Engineer: The target is translation initiation factor 5A from the TACK group of archaea: MSKPVDLGSVKEGSYIIIDDEPCRVVNREHFKPGKHGAAKIRLVAISIFTGSKKSIVAGVDSRVEVPMIDKRSGQIISTTQASVQVMDLQTFVVFETPTPPESEVGGPLSPGAEVEYWSVMGRNKIMRIKGGT

The starting design is a 72-residue minibinder: GEEEESEEDEAEVRREIREFKKLLKKFLKKFKGFAWLLEDFDKAARKYKKNKRKAEEMMGNLYDFMMRYEAQ

This is the structural model for those sequences.
């Protein structure tokens, strides 16, 4: 799910969809090319899911989309070297995702650990261990 | 809540939760590593005690997990 906004309203630290990928804005500059150019924004963002750097250069009134982010609680059911299974603590729906690096979530994931995960545009990402050490 | 507001529905879902909990406890005796599931189930069941549809969805989701895990 997403909603349209003007590019000029998207701030650093907020989220934007670029090339169908939800991204966190890390840098934003406005500038005016030449004496006849309209004001533009150069925006750099990093994909929530892939870590890829994305950028956009467009006018302040350009229409862009921002994603809806659903922050949920889950519990780790199982772990392997390649993947983890997470059960949502309200619905008990289970999803599987590649094992995240420990540095990205604040430590090792083990069965029984509670996590915050984000559901964005039908995709899930473990964001952090809840109540971590 | 158009279908789960009756006192009969609340009594029925309480019976369903009680019966499902027996099934869950049987699973947990076989697979002791999931003992934490009982606490999570009790918490969610209390939340959904007046919402038959959500309670049945929750139990269905957990049942699906248990059946898949046993089949491995």
């Amino acid at each position: 799910m997403s909603k349209p906004v003007d590019l000029g309203s998207v701030k650093e630290g907020s989220y934007i969809i670029i090339d169908d990928e939800p991204c966190r804005v890390v840098n934003r500059e406005h500038f005016k090319p030449g004496k006849h150019g309209a004001a533009k924004i150069r925006l750099v963002a990093i994909s929530i899911f892939t870590g890829s750097k994305k950028s956009i250069v467009a006018g302040v009134d350009s229409r862009v989309e921002v994603p809806m982010i659903d922050k949920r609680s889950g519990q780790i059911i199982s772990t392997t070297q390649a993947s983890v299974q997470v059960m949502d603590l309200q619905t008990f729906v289970v999803f599987e995702t590649p094992t995240p690096p420990e540095s990205e979530v604040g430590g090792p994931l083990s069965p029984g650990a509670e996590v915050e995960y984000w559901s964005v545009m039908g995709r899930n990402k473990i964001m952090r261990i809840k109540g971590g050490t | 809540g158009e279908e789960e507001e009756s006192e009969e529905d609340e009594a029925e879902v309480r019976r369903e939760i009680r019966e499902f909990k027996k099934l869950l406890k049987k699973f947990l005796k076989k697979f002791k590593g999931f003992a934490w599931l009982l606490e999570d189930f009790d918490k969610a069941a209390r939340k959904y005690k007046k919402n038959k549809r959500k309670a049945e969805e929750m139990m269905g989701n957990l049942y699906d997990f248990m059946m898949r895990y046993e089949a491995q």

Where do they meet?

Analyst: On target strands carrying Q75, I77, M87, F92, V94 and E114, and the loop from L89 to T91. Binder helices 2 and 3 surround target F92, while binder F34 and W36 lie by target I77. Every structure and change in binding described here is computed, not measured.

Engineer: What does M67K do to the binder?

Analyst: It is predicted to be neutral. Neither methionine nor lysine at this helix 3 position keeps contact with the target, and the parent sequence stays as it is.

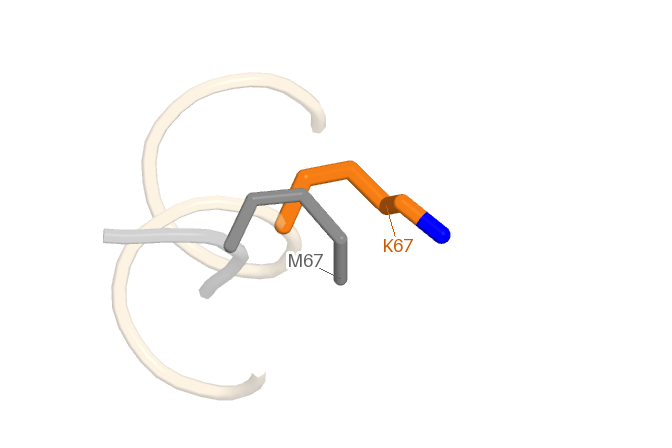
M67K, with no target residue near enough to draw; in close-ups the old side chain is gray, the new one orange and target residues blue. In every panel, a dashed line is a polar contact in that particular model; the discussion ignores those that don't recur across predictions.

Engineer: And W36S, in helix 2?

Analyst: That substitution is predicted to be strongly beneficial, and it enters the parent sequence. Tryptophan lies against target Q75, I77 and G112, whereas serine only grazes Q75. Binder L37 and F41 now reach target F92, and the backbone of binder G33 hydrogen bonds to Q75, although some other contacts go, including binder F34 with I77. The bulky ring may have kept the helix from seating well.

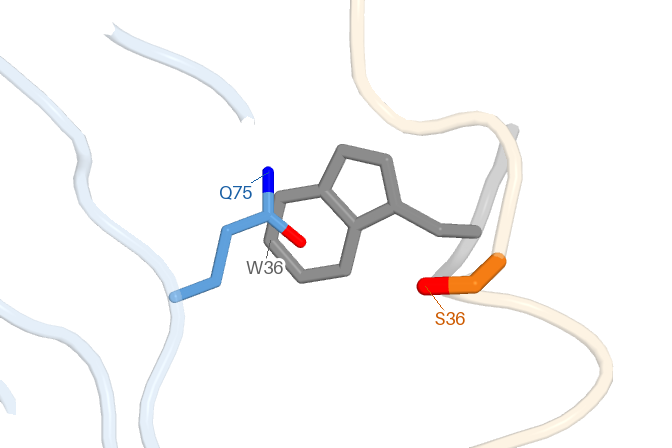
W36S beside target Q75, with the old binder laid onto the new pose.

Engineer: What about F41I/L62F?

Analyst: The pair is predicted to be strongly deleterious. In the parent sequence, F41 in helix 2 and L62 in helix 3 both rest on target F92. The variant has no reliable placement on the target. Moving the ring between helices may spoil the fit around F92, but neither substitution can be singled out.

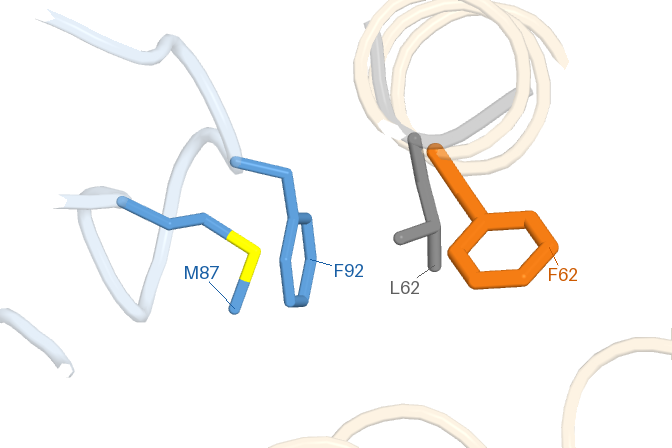
L62F with target M87 and F92.

Engineer: How does F41Y/K47E fare?

Analyst: It is predicted to be strongly deleterious too, with no dependable bound structure. Tyrosine adds a hydroxyl to the ring that meets target F92, and glutamate reverses the charge of a lysine that hydrogen bonds to target Q90. Either could be responsible.

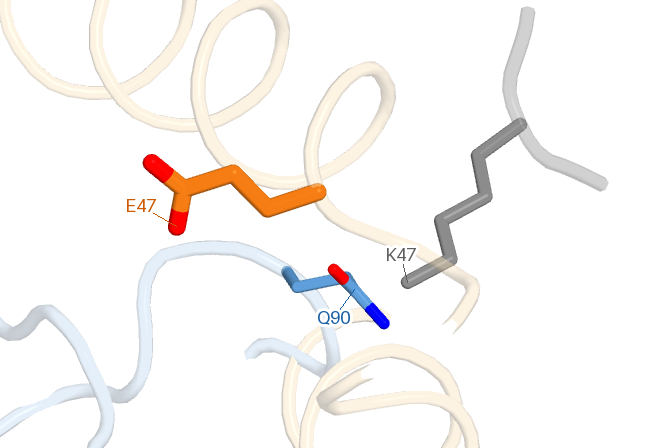
K47E near target Q90, with the variant laid onto the earlier design's pose.

Engineer: Suppose the step is K30R/D40R/K47R.

Analyst: The prediction is deleterious. Binder position 30, in helix 1, stays off the target. R40 keeps the aspartate's contact with target L89, reaches F92 and forms a salt bridge with E114, but also approaches the like charge of target K130. R47 touches Q90 without the lysine's hydrogen bond, and binder L37 and F41 leave F92. Those costs may outweigh the salt bridge.

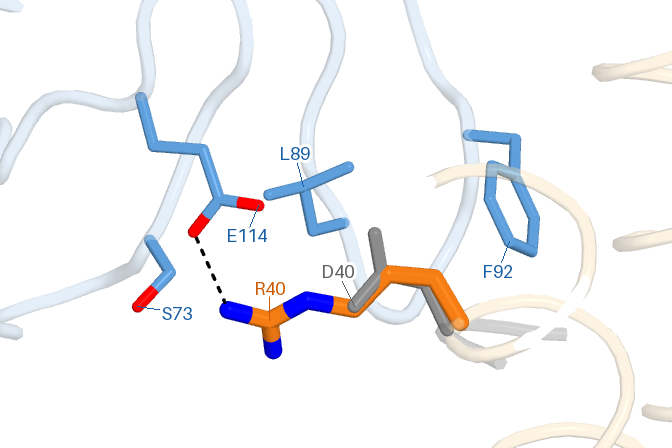
D40R among target S73, L89, F92 and E114.

Engineer: What happens with F65Q alone?

Analyst: It is predicted to be deleterious. The phenylalanine in helix 3 covers target I77, M87 and V94, and glutamine retains M87 and V94 but loses I77. A polar amide is probably a poorer cover for this hydrophobic patch, even though binder F34 and S36 gain contacts nearby.

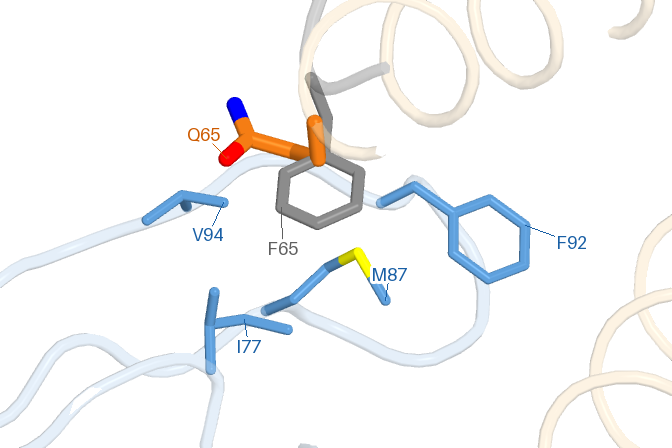
F65Q with target I77, M87, F92 and V94.

Engineer: Take D40H/Y48L/N51Q.

Analyst: Together they are predicted to be neutral, so none is kept. H40 stays on target L89 and adds a hydrogen bond to E114. L48 gives up the tyrosine's packing and hydrogen bond with target Q90, and binder K47 loses its bond to Q90 as well. Loop position 51 is out of contact either way. Gains and losses may cancel, or each may matter little.

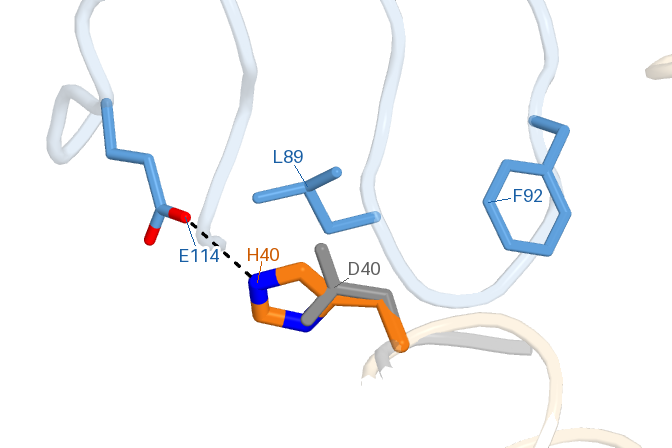
D40H with target L89, F92 and E114.

Engineer: And F41T/A44M?

Analyst: This step is predicted to be strongly deleterious, leaving the binder's position uncertain. Threonine removes the ring that meets target F92, while methionine puts a long side chain where alanine fits against Q90 and F92. A gap, crowding or both could explain it.

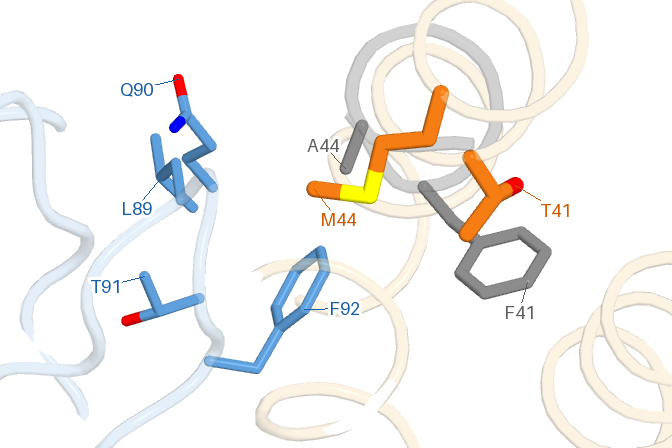
F41T/A44M by target L89, Q90, T91 and F92, with the variant laid onto the earlier design's pose.

Engineer: What does D40H do by itself?

Analyst: Alone it is predicted to be neutral, and the parent sequence is unchanged. Histidine touches target L89, as aspartate does, and hydrogen bonds to E114. Binder S36 gains a bond to target Q75 while G33 loses one. An added hydrogen bond need not improve a design, perhaps because water already serves an exposed glutamate well.

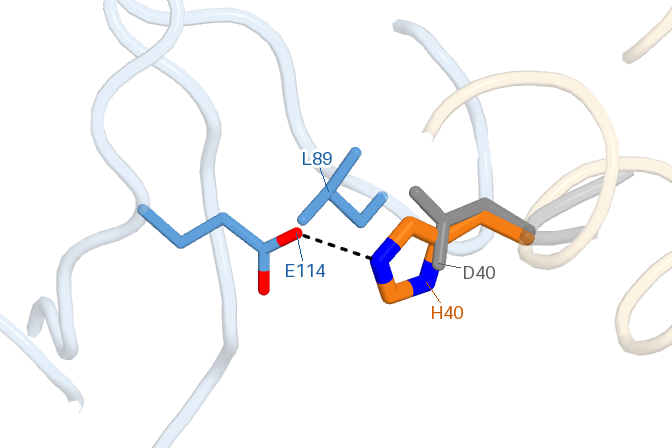
D40H beside target L89 and E114.

Engineer: What about F20V/D40H/K49I?

Analyst: That combination is predicted to be beneficial, and all three join the parent sequence. H40 lies against target L89 and E114, bonding to the latter, and binder F34 settles onto Q75, I77 and G112. Positions 20 in helix 1 and 49 in helix 2 have no lasting target contact before or after. Since D40H alone is neutral, one or both probably contribute indirectly, though the contacts do not show how.

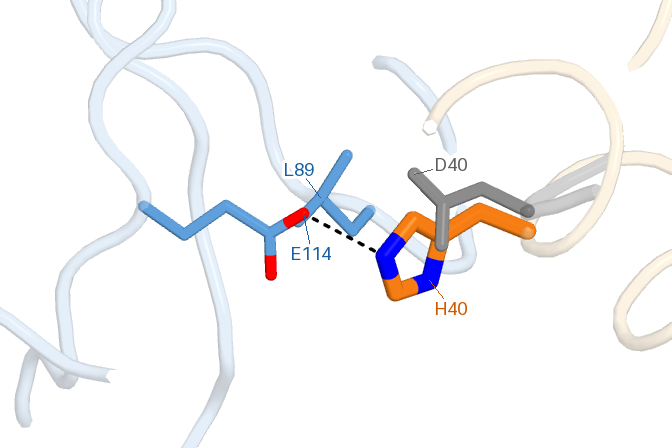
D40H with target L89 and E114.

Engineer: How about A44V/M58F/N61R?

Analyst: A strongly deleterious effect is predicted, and no trustworthy pose emerges. In the parent sequence all three positions touch target F92. A44 also meets Q90, and in helix 3, M58 meets T91 while N61 hydrogen bonds to its backbone. Each replacement is larger, so crowding around this loop is a plausible cause.

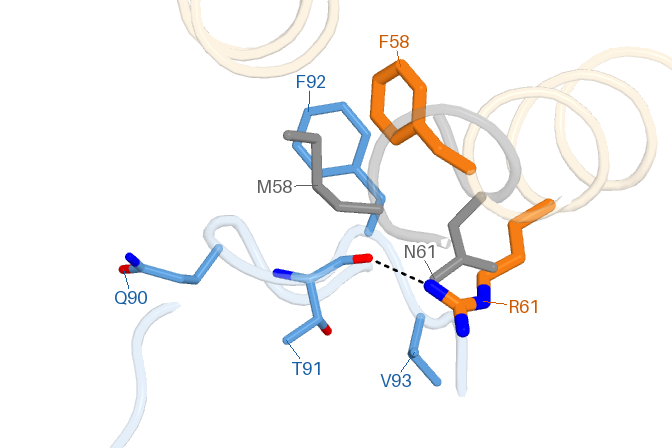
M58F/N61R with target Q90, T91, F92 and V93.

Engineer: Now consider S36Q/K47Y/Y69R.

Analyst: It is predicted to be strongly deleterious, again without a credible bound arrangement. In the parent sequence, S36 hydrogen bonds to target Q75 and E114, K47 bonds to Q90, and Y69 in helix 3 rests on I77. The step enlarges the serine, removes the lysine's amine and puts a charge by a hydrophobic residue, and these effects cannot be separated.

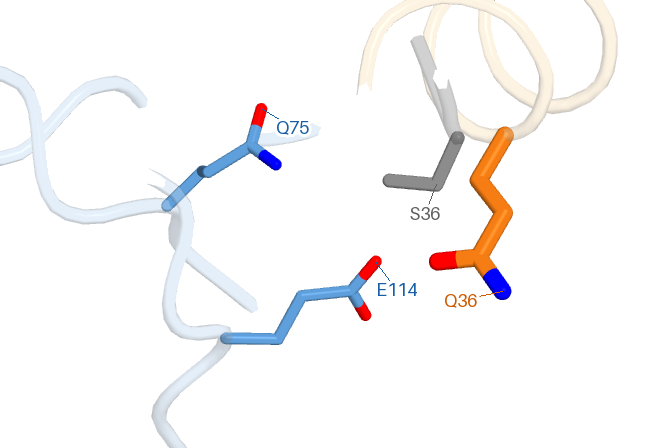
S36Q near target Q75 and E114, with the variant laid onto the earlier design's pose.

Engineer: What comes of F34R/F41M/Y48E?

Analyst: These are predicted to be deleterious. In the binder's loop, arginine loses the phenylalanine's contacts with target Q75, I77 and G112. M41 still meets F92, so methionine can keep that contact. E48 only brushes Q90, where tyrosine makes a hydrogen bond, and binder K47 lets go of Q90 too. Loosening both ends of the interface may account for the result.

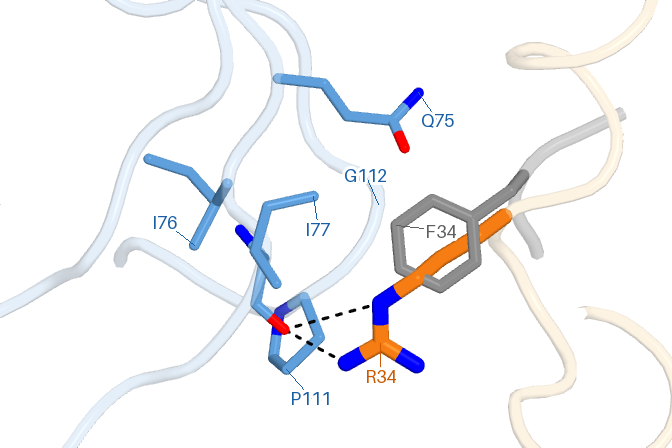
F34R with target Q75, I76, I77, P111 and G112.

Engineer: And L37M/E39K, both in helix 2?

Analyst: The pair is predicted to be beneficial and is carried into the parent sequence. Leucine touches target M87 and F92, and methionine only M87. K39 comes just within reach of target E114, where the glutamate has no regular contact, and binder F34 extends to P111. A positive charge near E114 may help, as may the flexible methionine, but neither is isolated.

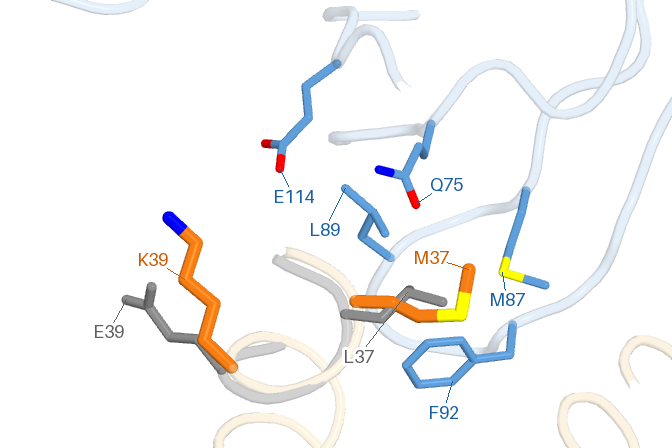
L37M/E39K with target Q75, M87, L89, F92 and E114.

Engineer: What does G33P/L62I/F65Y do?

Analyst: It is predicted to be deleterious, and the contacts do not explain why. Proline, like glycine, only skims the target around Q75 and G112. I62 still meets F92, and Y65 keeps I77 and M87 while adding V94. A stiffer loop, a branched residue in the helix or a partly buried hydroxyl could each carry a cost.

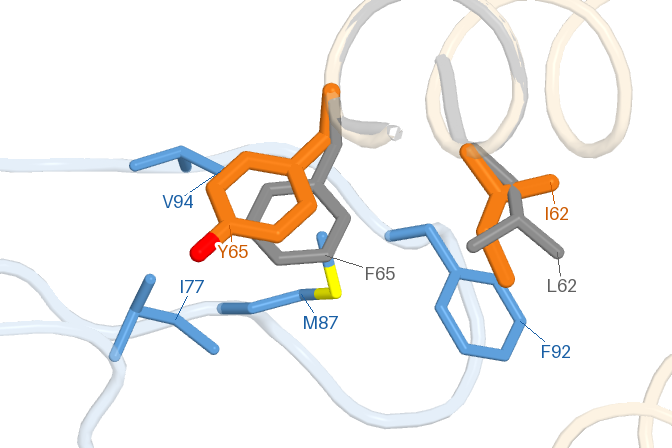
L62I/F65Y with target I77, M87, F92 and V94.

Engineer: How does S36I/M58L/N61Q turn out?

Analyst: The predicted effect is strongly deleterious. I36 touches target Q75 but cannot make the serine's hydrogen bonds to Q75 and E114. L58 keeps F92 and loses T91, and Q61 reaches V93 but drops the asparagine's bond to the T91 backbone. Binder H40 and K47 also lose their bonds to E114 and Q90. The damage probably reflects this broad loss of polar pairing.

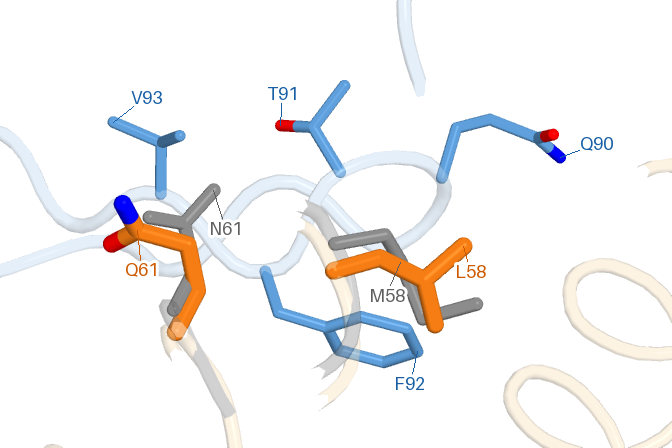
M58L/N61Q with target Q90, T91, F92 and V93.

Engineer: What about F34V?

Analyst: That substitution is predicted to be deleterious. Phenylalanine spans target Q75, I77, P111 and G112, while valine reaches only I77 and P111. Binder F31 gains contact with I77 and Y69 loses it. Valine is hydrophobic but seems too small to cover this surface.

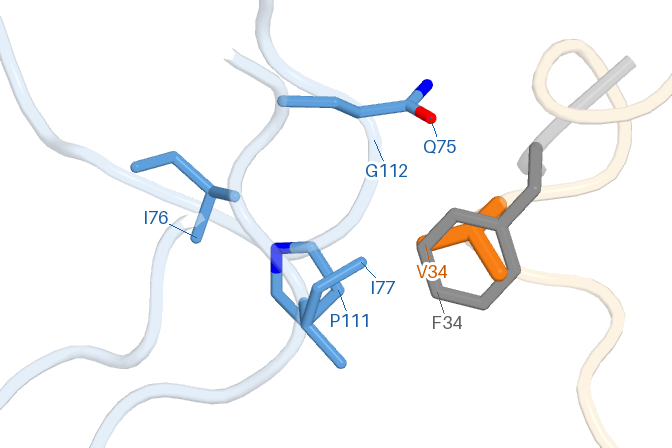
F34V with target Q75, I76, I77, P111 and G112.

Engineer: Which design is best overall?

Analyst: The one carrying F20V/W36S/L37M/E39K/D40H/K49I. It is predicted to bind far better than the start, with a confidently modelled interface: GEEEESEEDEAEVRREIREVKKLLKKFLKKFKGFASMLKHFDKAARKYIKNKRKAEEMMGNLYDFMMRYEAQ

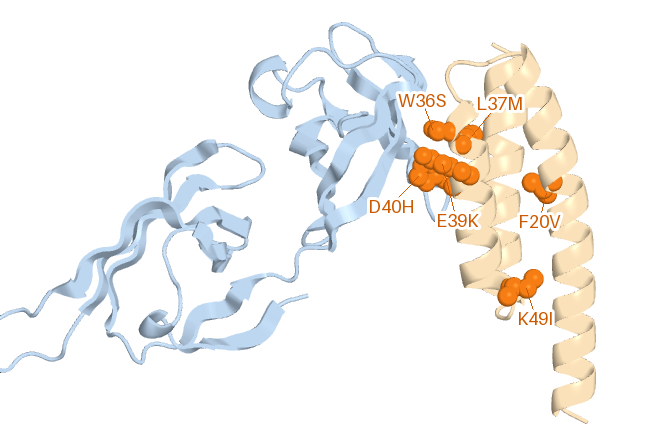
The whole final complex, with the target pale blue, the binder pale orange and side chains that differ from the start as orange spheres.

Engineer: So what does this target want from a binder?

Analyst: The predictions favor broad hydrophobic cover with well-fitted polar contacts around it. Single substitutions give the clearest evidence: phenylalanine at binder 34 over target Q75, I77, P111 and G112, phenylalanine at 65 over I77 and M87, and small, polar serine in place of tryptophan at 36, beside Q75 and E114.

Combined steps suggest keeping binder F41, M58 and L62 around target F92, a small residue at 44, and N61 bonded to the T91 backbone. Binder M37 on M87, Y69 on I77, and K39 and H40 by E114 belong to the best design, though none is shown to help alone. Binder K47 and Y48 pair with target Q90, but their hydrogen bonds can be lost in a neutral step.

The predictions argue against bulk at binder 36, a small or charged residue at 34 and a polar amide at 65. More tentatively, they disfavor reshaping the side chains around target F92 or placing a positive charge close to target K130.